A single histidine stood among the many charged side chains of the site examined here, a mostly helical surface interrupted by a short loop. The target was a protein from Bacillota that contains a C-terminal domain resembling that of the type I restriction enzyme HindI endonuclease subunit, and the binder was a nanobody.

Target sequence: MLNGSIDKYNKRTIETSKVIEELIQMAKEMSEAVQREEDLGLSRDEIAFYDALADHETAKEVLGDDTLKAIAHELTVAIKNNMSVDWSVRESARAKMRVTVRRLLKKYGYPPDLQKMAMDKIVQQAELMASTL

Starting nanobody: EVQLVESGGGVVQPGGSLRLSCVASRITLSGNIVAWYRQTPGNQRDWLATIGKKGKTFYADSVKGRFTVSRDNAKNTVYLQMNSLRPEDTALYYCRDKYNDYWGQGTLVTVSS

Structure prediction before any mutation:
Amino acid sequence: MLNGSIDKYNKRTIETSKVIEELIQMAKEMSEAVQREEDLGLSRDEIAFYDALADHETAKEVLGDDTLKAIAHELTVAIKNNMSVDWSVRESARAKMRVTVRRLLKKYGYPPDLQKMAMDKIVQQAELMASTL
Amino acid sequence: EVQLVESGGGVVQPGGSLRLSCVASRITLSGNIVAWYRQTPGNQRDWLATIGKKGKTFYADSVKGRFTVSRDNAKNTVYLQMNSLRPEDTALYYCRDKYNDYWGQGTLVTVSS
């Protein structure tokens, strides 16, 4: 009887400690995300597009960080301006999005051989952003 | 109701200077990422400059060295100092609170001789 109560207390203490550790880890991850916004000067939505643009080292080396940020800023605005339509599930709406993205990539000189890979990731992020609305 | 109000636009000769202001009501800009954009008719908005929550600044290549973004937390105001203005700087200028995704109505800058 007494040993059963001690075991129950110890299990509850261990479970509480695991919950606290999970909360600490979540707080650390949130703090790192906030710091990245400060380091890049980008919001969370913009960072997702920036990461898609910067995924290949060559793009970062050729264009530079400031150009990639400019694309991320303008791309996010253009995508949000088109989100009031249910575009994420319709092929014609995705085609219009691809035209917009390609125009911005061309405007800033994004390497042509990388444009297809970046385009696919950008459209994927735009679909994810639309689904959370 | 939340409002961002840009002011300080006007007509100026090439080489001149203007200082734009973005004043917020019902939200605090001091803990925000605030950015300046500009737009000409028929075109999408171009990003110009950003000031981060801790005051770090970022600039588009087209304005680097000529434009300076700053913040006065006591006045809940973000500024864009524009020097060495050129005819291609003619546009409607917007500030944006990137945390809450609010925009102002814009202030017109015209650079002409």

Residues were numbered sequentially along each chain, without an antibody numbering scheme. All structures and changes in binding were computed predictions, not measurements. Each trial made one mutation in the template, meaning the best design up to that point.

In the starting model, the nanobody's framework lay against a target helix, with Trp47 on the target's Ala70 and that histidine, His73, and with Tyr37 and Trp103 on the target's Val77. CDR2 met the target from Glu38 to Gly41, while CDR3 formed salt bridges with its Glu46 and Lys80.

## Trial 1: K54N

For K54N, the predicted consequence was a loss in complex formation. Lys54, in CDR2, had hydrogen-bonded through its backbone to the target's Glu38. Asparagine retains that backbone, but the variant could not be placed confidently on the target, so the cause remained unclear.

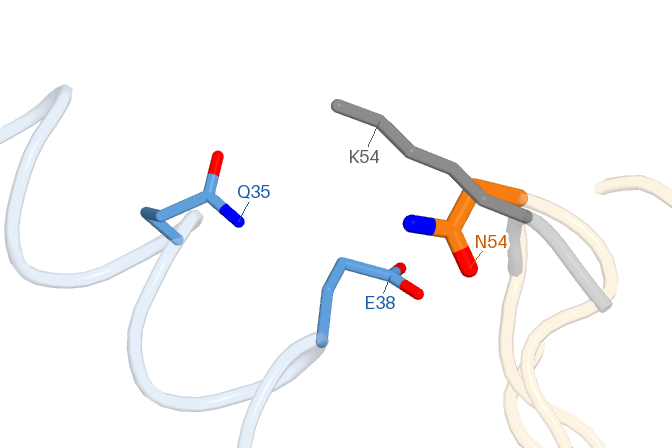
K54N near the target's Gln35 and Glu38, with the old side chain in gray, the new one in orange and target residues in blue. The close-ups each come from a single predicted structure, whose polar contacts are dashed; the discussion ignores those that don't recur across predictions.

## Trial 2: D101G

The predicted outcome of D101G was a large loss of binding. Asp101 of CDR3 had formed a salt bridge with the target's Lys80. No reliable complex emerged, plausibly because glycine removes the carboxylate and also makes the backbone more flexible.

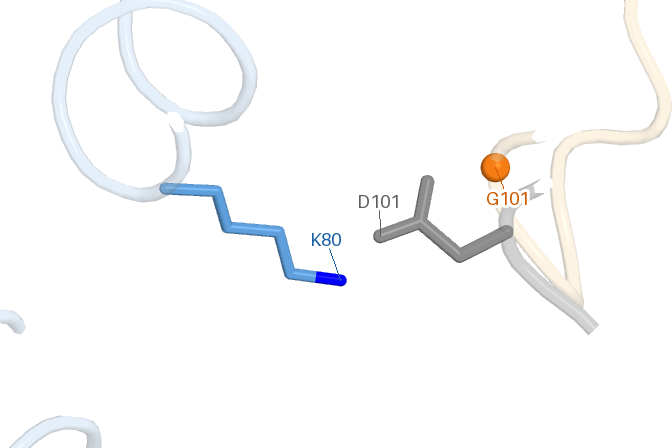
D101G beside the target's Lys80.

## Trial 3: T50M

Introduced into the template, T50M sharply reduced predicted binding. Thr50 of CDR2 had rested against Gly41 in the target's loop. The variant's placement was uncertain, but a residue so close to the target's backbone may have had no room for methionine's longer side chain.

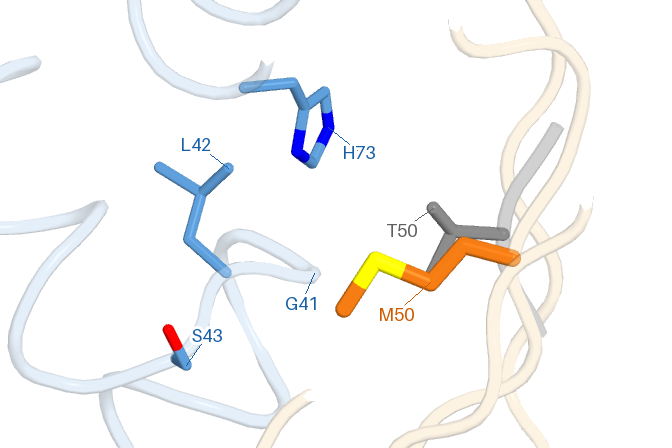
T50M with the target's Gly41, Leu42, Ser43 and His73.

## Trial 4: T50Y

T50Y was predicted to make a much worse binder. It put an aromatic ring where the nanobody's threonine had met the target's Gly41, and again gave no dependable model. The two results together suggested that this position had little tolerance for bulk.

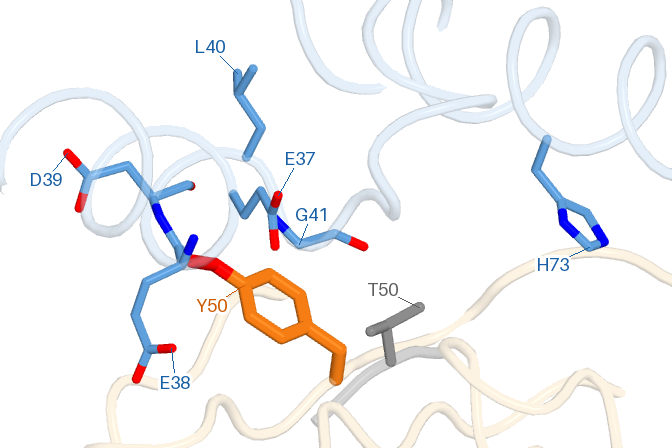
T50Y with target residues Glu37 to Gly41 and His73.

## Trial 5: K56F

Computed binding after K56F was far below that of the template. Lys56 of CDR2 had donated a hydrogen bond to the backbone of the target's Asp39. Phenylalanine cannot do so and lacks the positive charge suited to this acidic stretch, although without a trustworthy complex either explanation remained an inference.

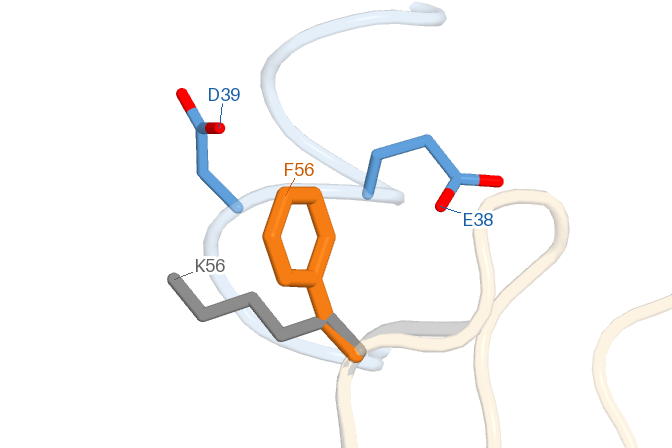
K56F, overlaid on the earlier design's pose, near the target's Glu38 and Asp39.

## Trial 6: K54S

K54S made no real difference to predicted complex formation, and the template was retained. Serine preserved the backbone hydrogen bond to the target's Glu38, added one from its hydroxyl and packed against the same residue. A positive charge was thus apparently dispensable at position 54, which left the asparagine result unexplained.

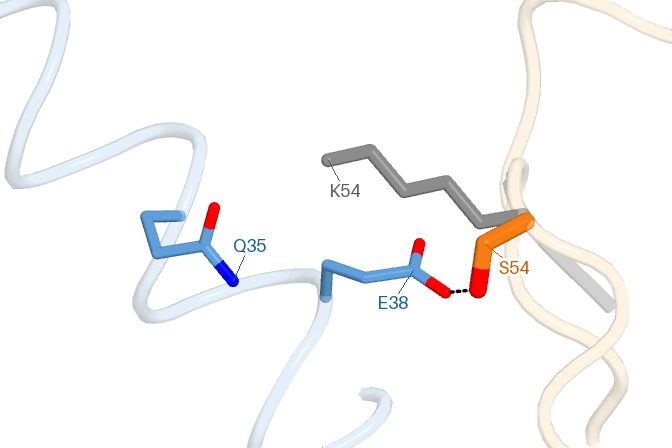
K54S near the target's Gln35 and Glu38.

## Trial 7: K53H

The outcome of K53H was a loss of modelled binding. Lys53 of CDR2 had lain against the target's Glu38 and hydrogen-bonded to it through the backbone. The variant's position on the target was unresolved, but a shorter, largely uncharged histidine may have suited these acidic surroundings less well.

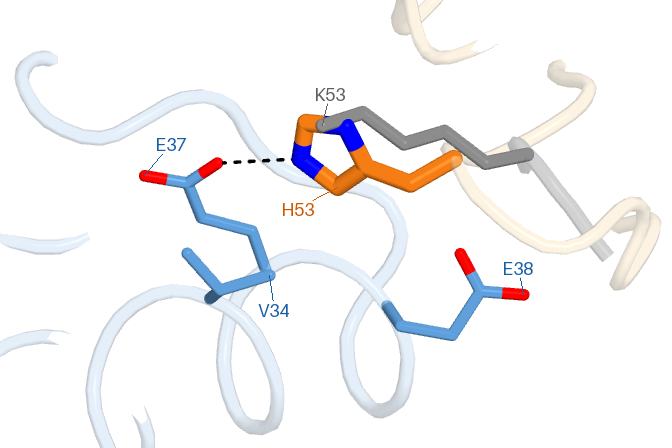
K53H with the target's Val34, Glu37 and Glu38.

## Trial 8: G52S

Placed in the template, G52S produced a gain in predicted binding and was carried forward. Gly52 of CDR2 had only grazed the target's Glu38, whereas serine hydrogen-bonded to it. The nanobody also lost two contacts with the target's Gly41, the packing of Thr50 and a hydrogen bond from Lys98. The new bond, perhaps helped by a less flexible CDR2, seemed to outweigh both.

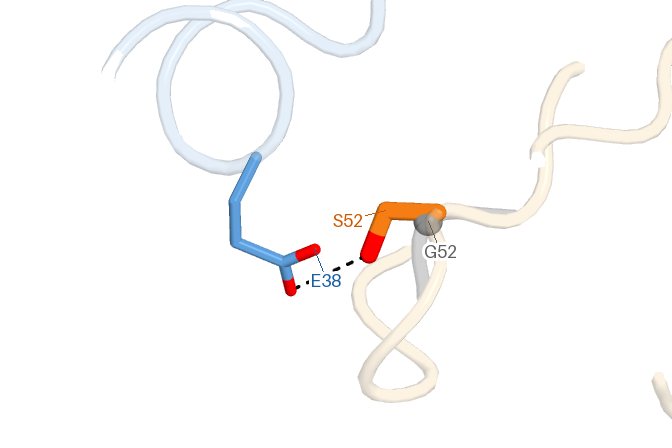
G52S beside the target's Glu38.

## Trial 9: K54E

K54E, made in the new template, was expected to bind far more weakly. Lys54 now packed against the target's Glu38 as well as bonding to it through the backbone. No convincing complex was obtained, and repulsion between the two glutamates was a likely reason.

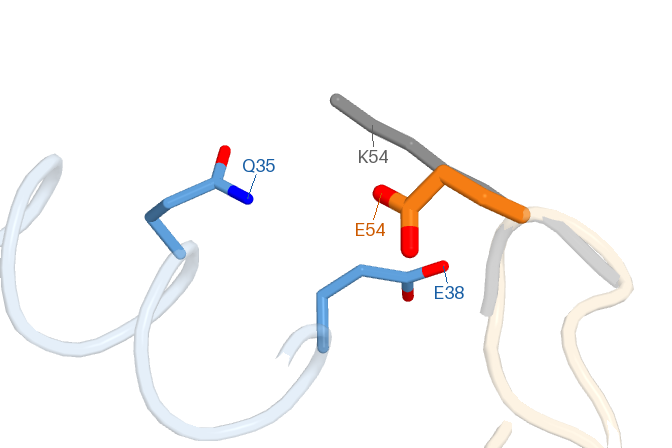
K54E, overlaid on the earlier design's pose, near the target's Gln35 and Glu38.

## Trial 10: F58E

Predicted binding after F58E was worse than the template's. Phe58 of CDR2 had covered the target's Asp39, Leu40 and Gly41, whereas glutamate formed a salt bridge with the target's Lys69. Among other shifts, the nanobody's Trp47 lost its hydrogen bond to His73, and its Lys56 approached the like-charged Lys69. The salt bridge, even with new contacts from the nanobody's Ile33 and Tyr37, apparently did not compensate for the ring.

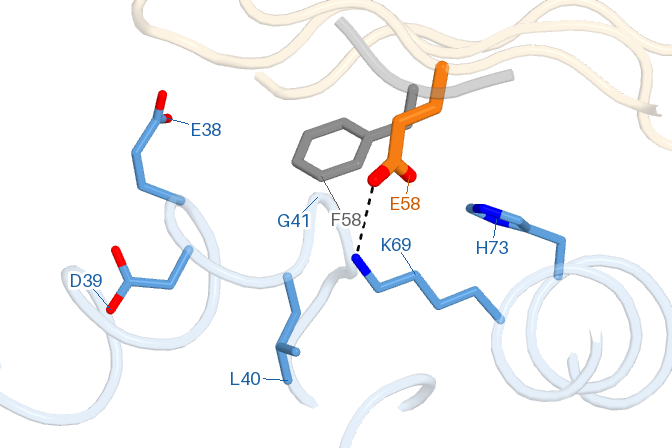
F58E with target residues Glu38 to Gly41, Lys69 and His73.

## Trial 11: K53R

K53R had little consequence for predicted complex formation and was not adopted. In this template, Lys53 formed a salt bridge with the target's Glu37 and a backbone hydrogen bond to Glu38. Arginine kept the bridge but not the hydrogen bond. Taken with the histidine result, this suggested that either long, positive side chain would serve.

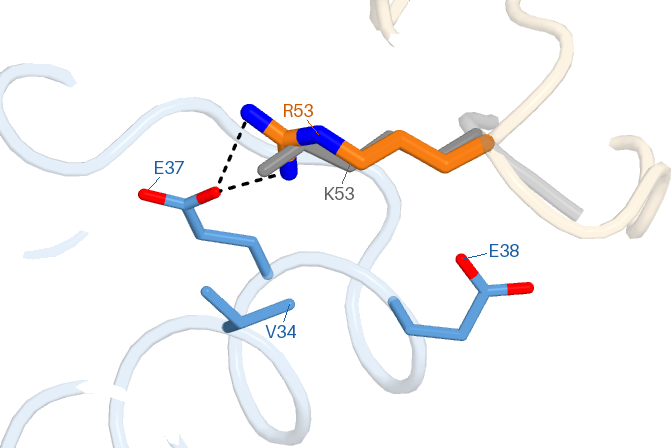
K53R with the target's Val34, Glu37 and Glu38.

## Trial 12: K54D

The computed outcome of K54D was a large loss of binding. Aspartate retained lysine's backbone hydrogen bond and packing with the target's Glu38, but brought a negative charge close to it. The nanobody also lost the salt bridge from Lys53 to the target's Glu37 and the packing of Lys98 on its Glu46. Both acidic replacements at position 54 therefore pointed to charge repulsion.

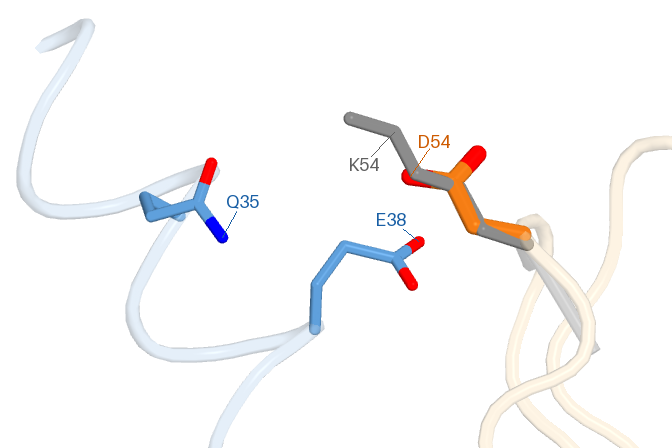
K54D near the target's Gln35 and Glu38.

## Trial 13: G55S

Introduced into the template, G55S produced no net change in predicted binding and was set aside. Like the glycine before it, this CDR2 serine made only marginal contact with the target's Glu38. Elsewhere, the nanobody's Lys98 exchanged packing on the target's Glu46 for a hydrogen bond to the backbone of Gly41.

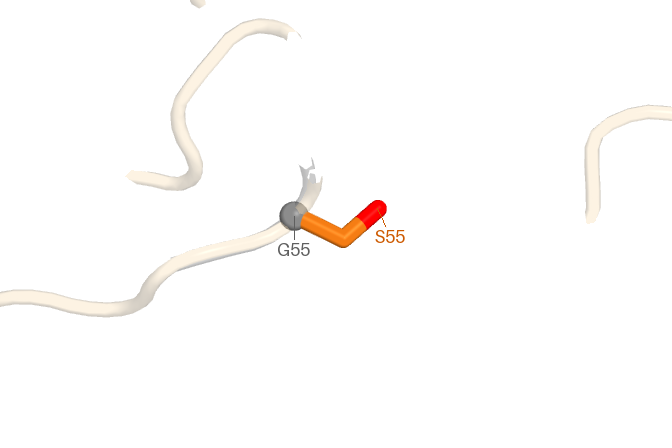
G55S, with no target residue near enough to be drawn.

## Trial 14: D101E

D101E was predicted to make a better binder, and it joined G52S in the template. Both aspartate and glutamate formed a salt bridge with the target's Lys80, so the contacts alone did not explain the gain. The extra methylene may have let the CDR3 carboxylate reach its partner more comfortably.

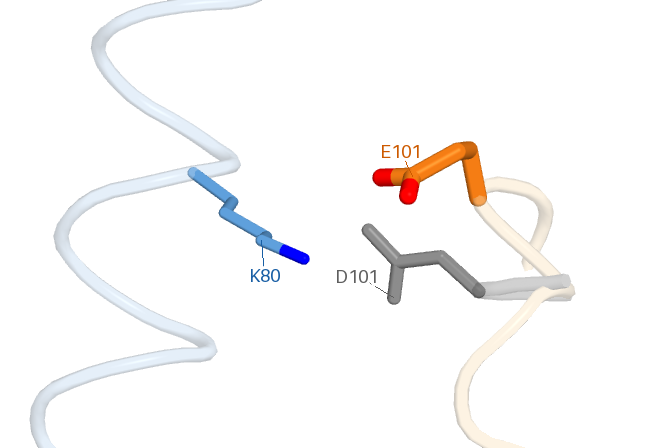
D101E beside the target's Lys80, with the old binder overlaid on the new pose.

## Trial 15: F58N

Modelled binding after F58N fell below that of the template. Where phenylalanine had packed on the target's Asp39, Leu40 and Gly41, asparagine merely brushed Leu40, Gly41, Asp66 and Lys69. The nanobody's Lys56 regained its hydrogen bond to the backbone of Asp39, but as with glutamate, the loss of a broad nonpolar contact seemed to matter more.

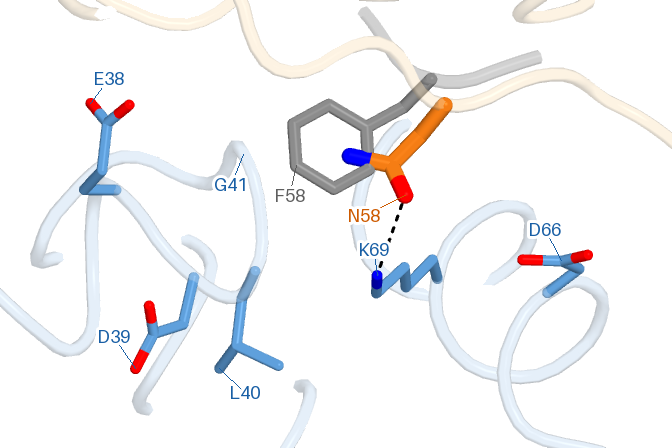
F58N with target residues Glu38 to Gly41, Asp66 and Lys69.

## Trial 16: K98S

K98S brought a predicted gain in complex formation and was kept. Lys98 of CDR3 had originally formed a salt bridge with the target's Glu46, but in this template it only skimmed Ser43. Serine made similarly faint contact with Ser43 and Glu46. The benefit was probably indirect, since with the long side chain gone, the nanobody's Ile33 packed on the target's Leu42 and Ser43, and its Arg96 on Val77.

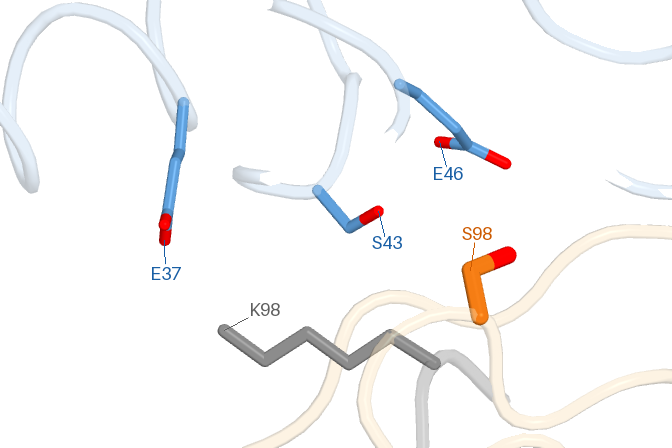
K98S with the target's Glu37, Ser43 and Glu46.

## What the target favored

The best design was G52S+K98S+D101E, which gave a confidently modelled interface and was predicted to bind far better than the starting nanobody.

Final nanobody: EVQLVESGGGVVQPGGSLRLSCVASRITLSGNIVAWYRQTPGNQRDWLATISKKGKTFYADSVKGRFTVSRDNAKNTVYLQMNSLRPEDTALYYCRDSYNEYWGQGTLVTVSS

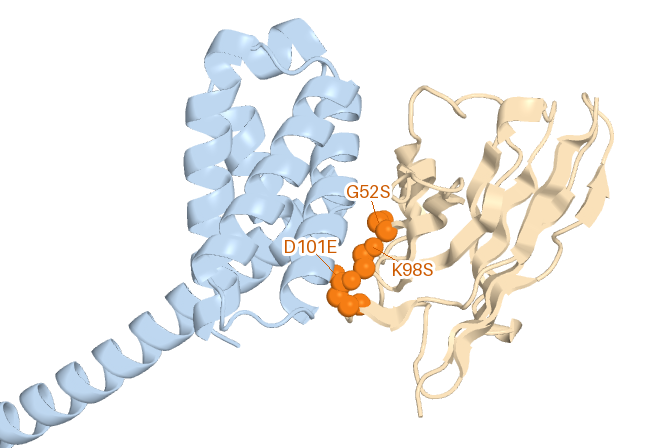
The whole final complex, with the target in pale blue, the nanobody in pale orange and the side chains that differ from the start as orange spheres.

In the final model, the nanobody's Trp47, Tyr37 and Trp103 still covered the target's Ala70, His73 and Val77. Its Asp46, Lys64 and Arg96 formed salt bridges with the target's Lys107, Asp66 and Glu46, respectively. None of these positions was mutated, so their importance was inferred from structure alone.

Opposite the target's Glu37 and Glu38, the predictions favored a small hydrogen-bond donor at nanobody position 52, lysine or arginine at 53, and lysine or serine at 54. Along the stretch from Asp39 to Ser43, they favored phenylalanine at nanobody position 58 and a compact threonine at 50, which in the end hydrogen-bonded to the target's His73. In CDR3, they favored a small residue at 98 and an acid at 101, preferably glutamate, to meet the target's Lys80.

The changes to avoid, by the same predictions, were above all an acid at 54, bulk at 50, phenylalanine in place of Lys56 and glycine at 101. Smaller penalties followed from histidine at 53, asparagine at 54 and a polar replacement for the ring at 58.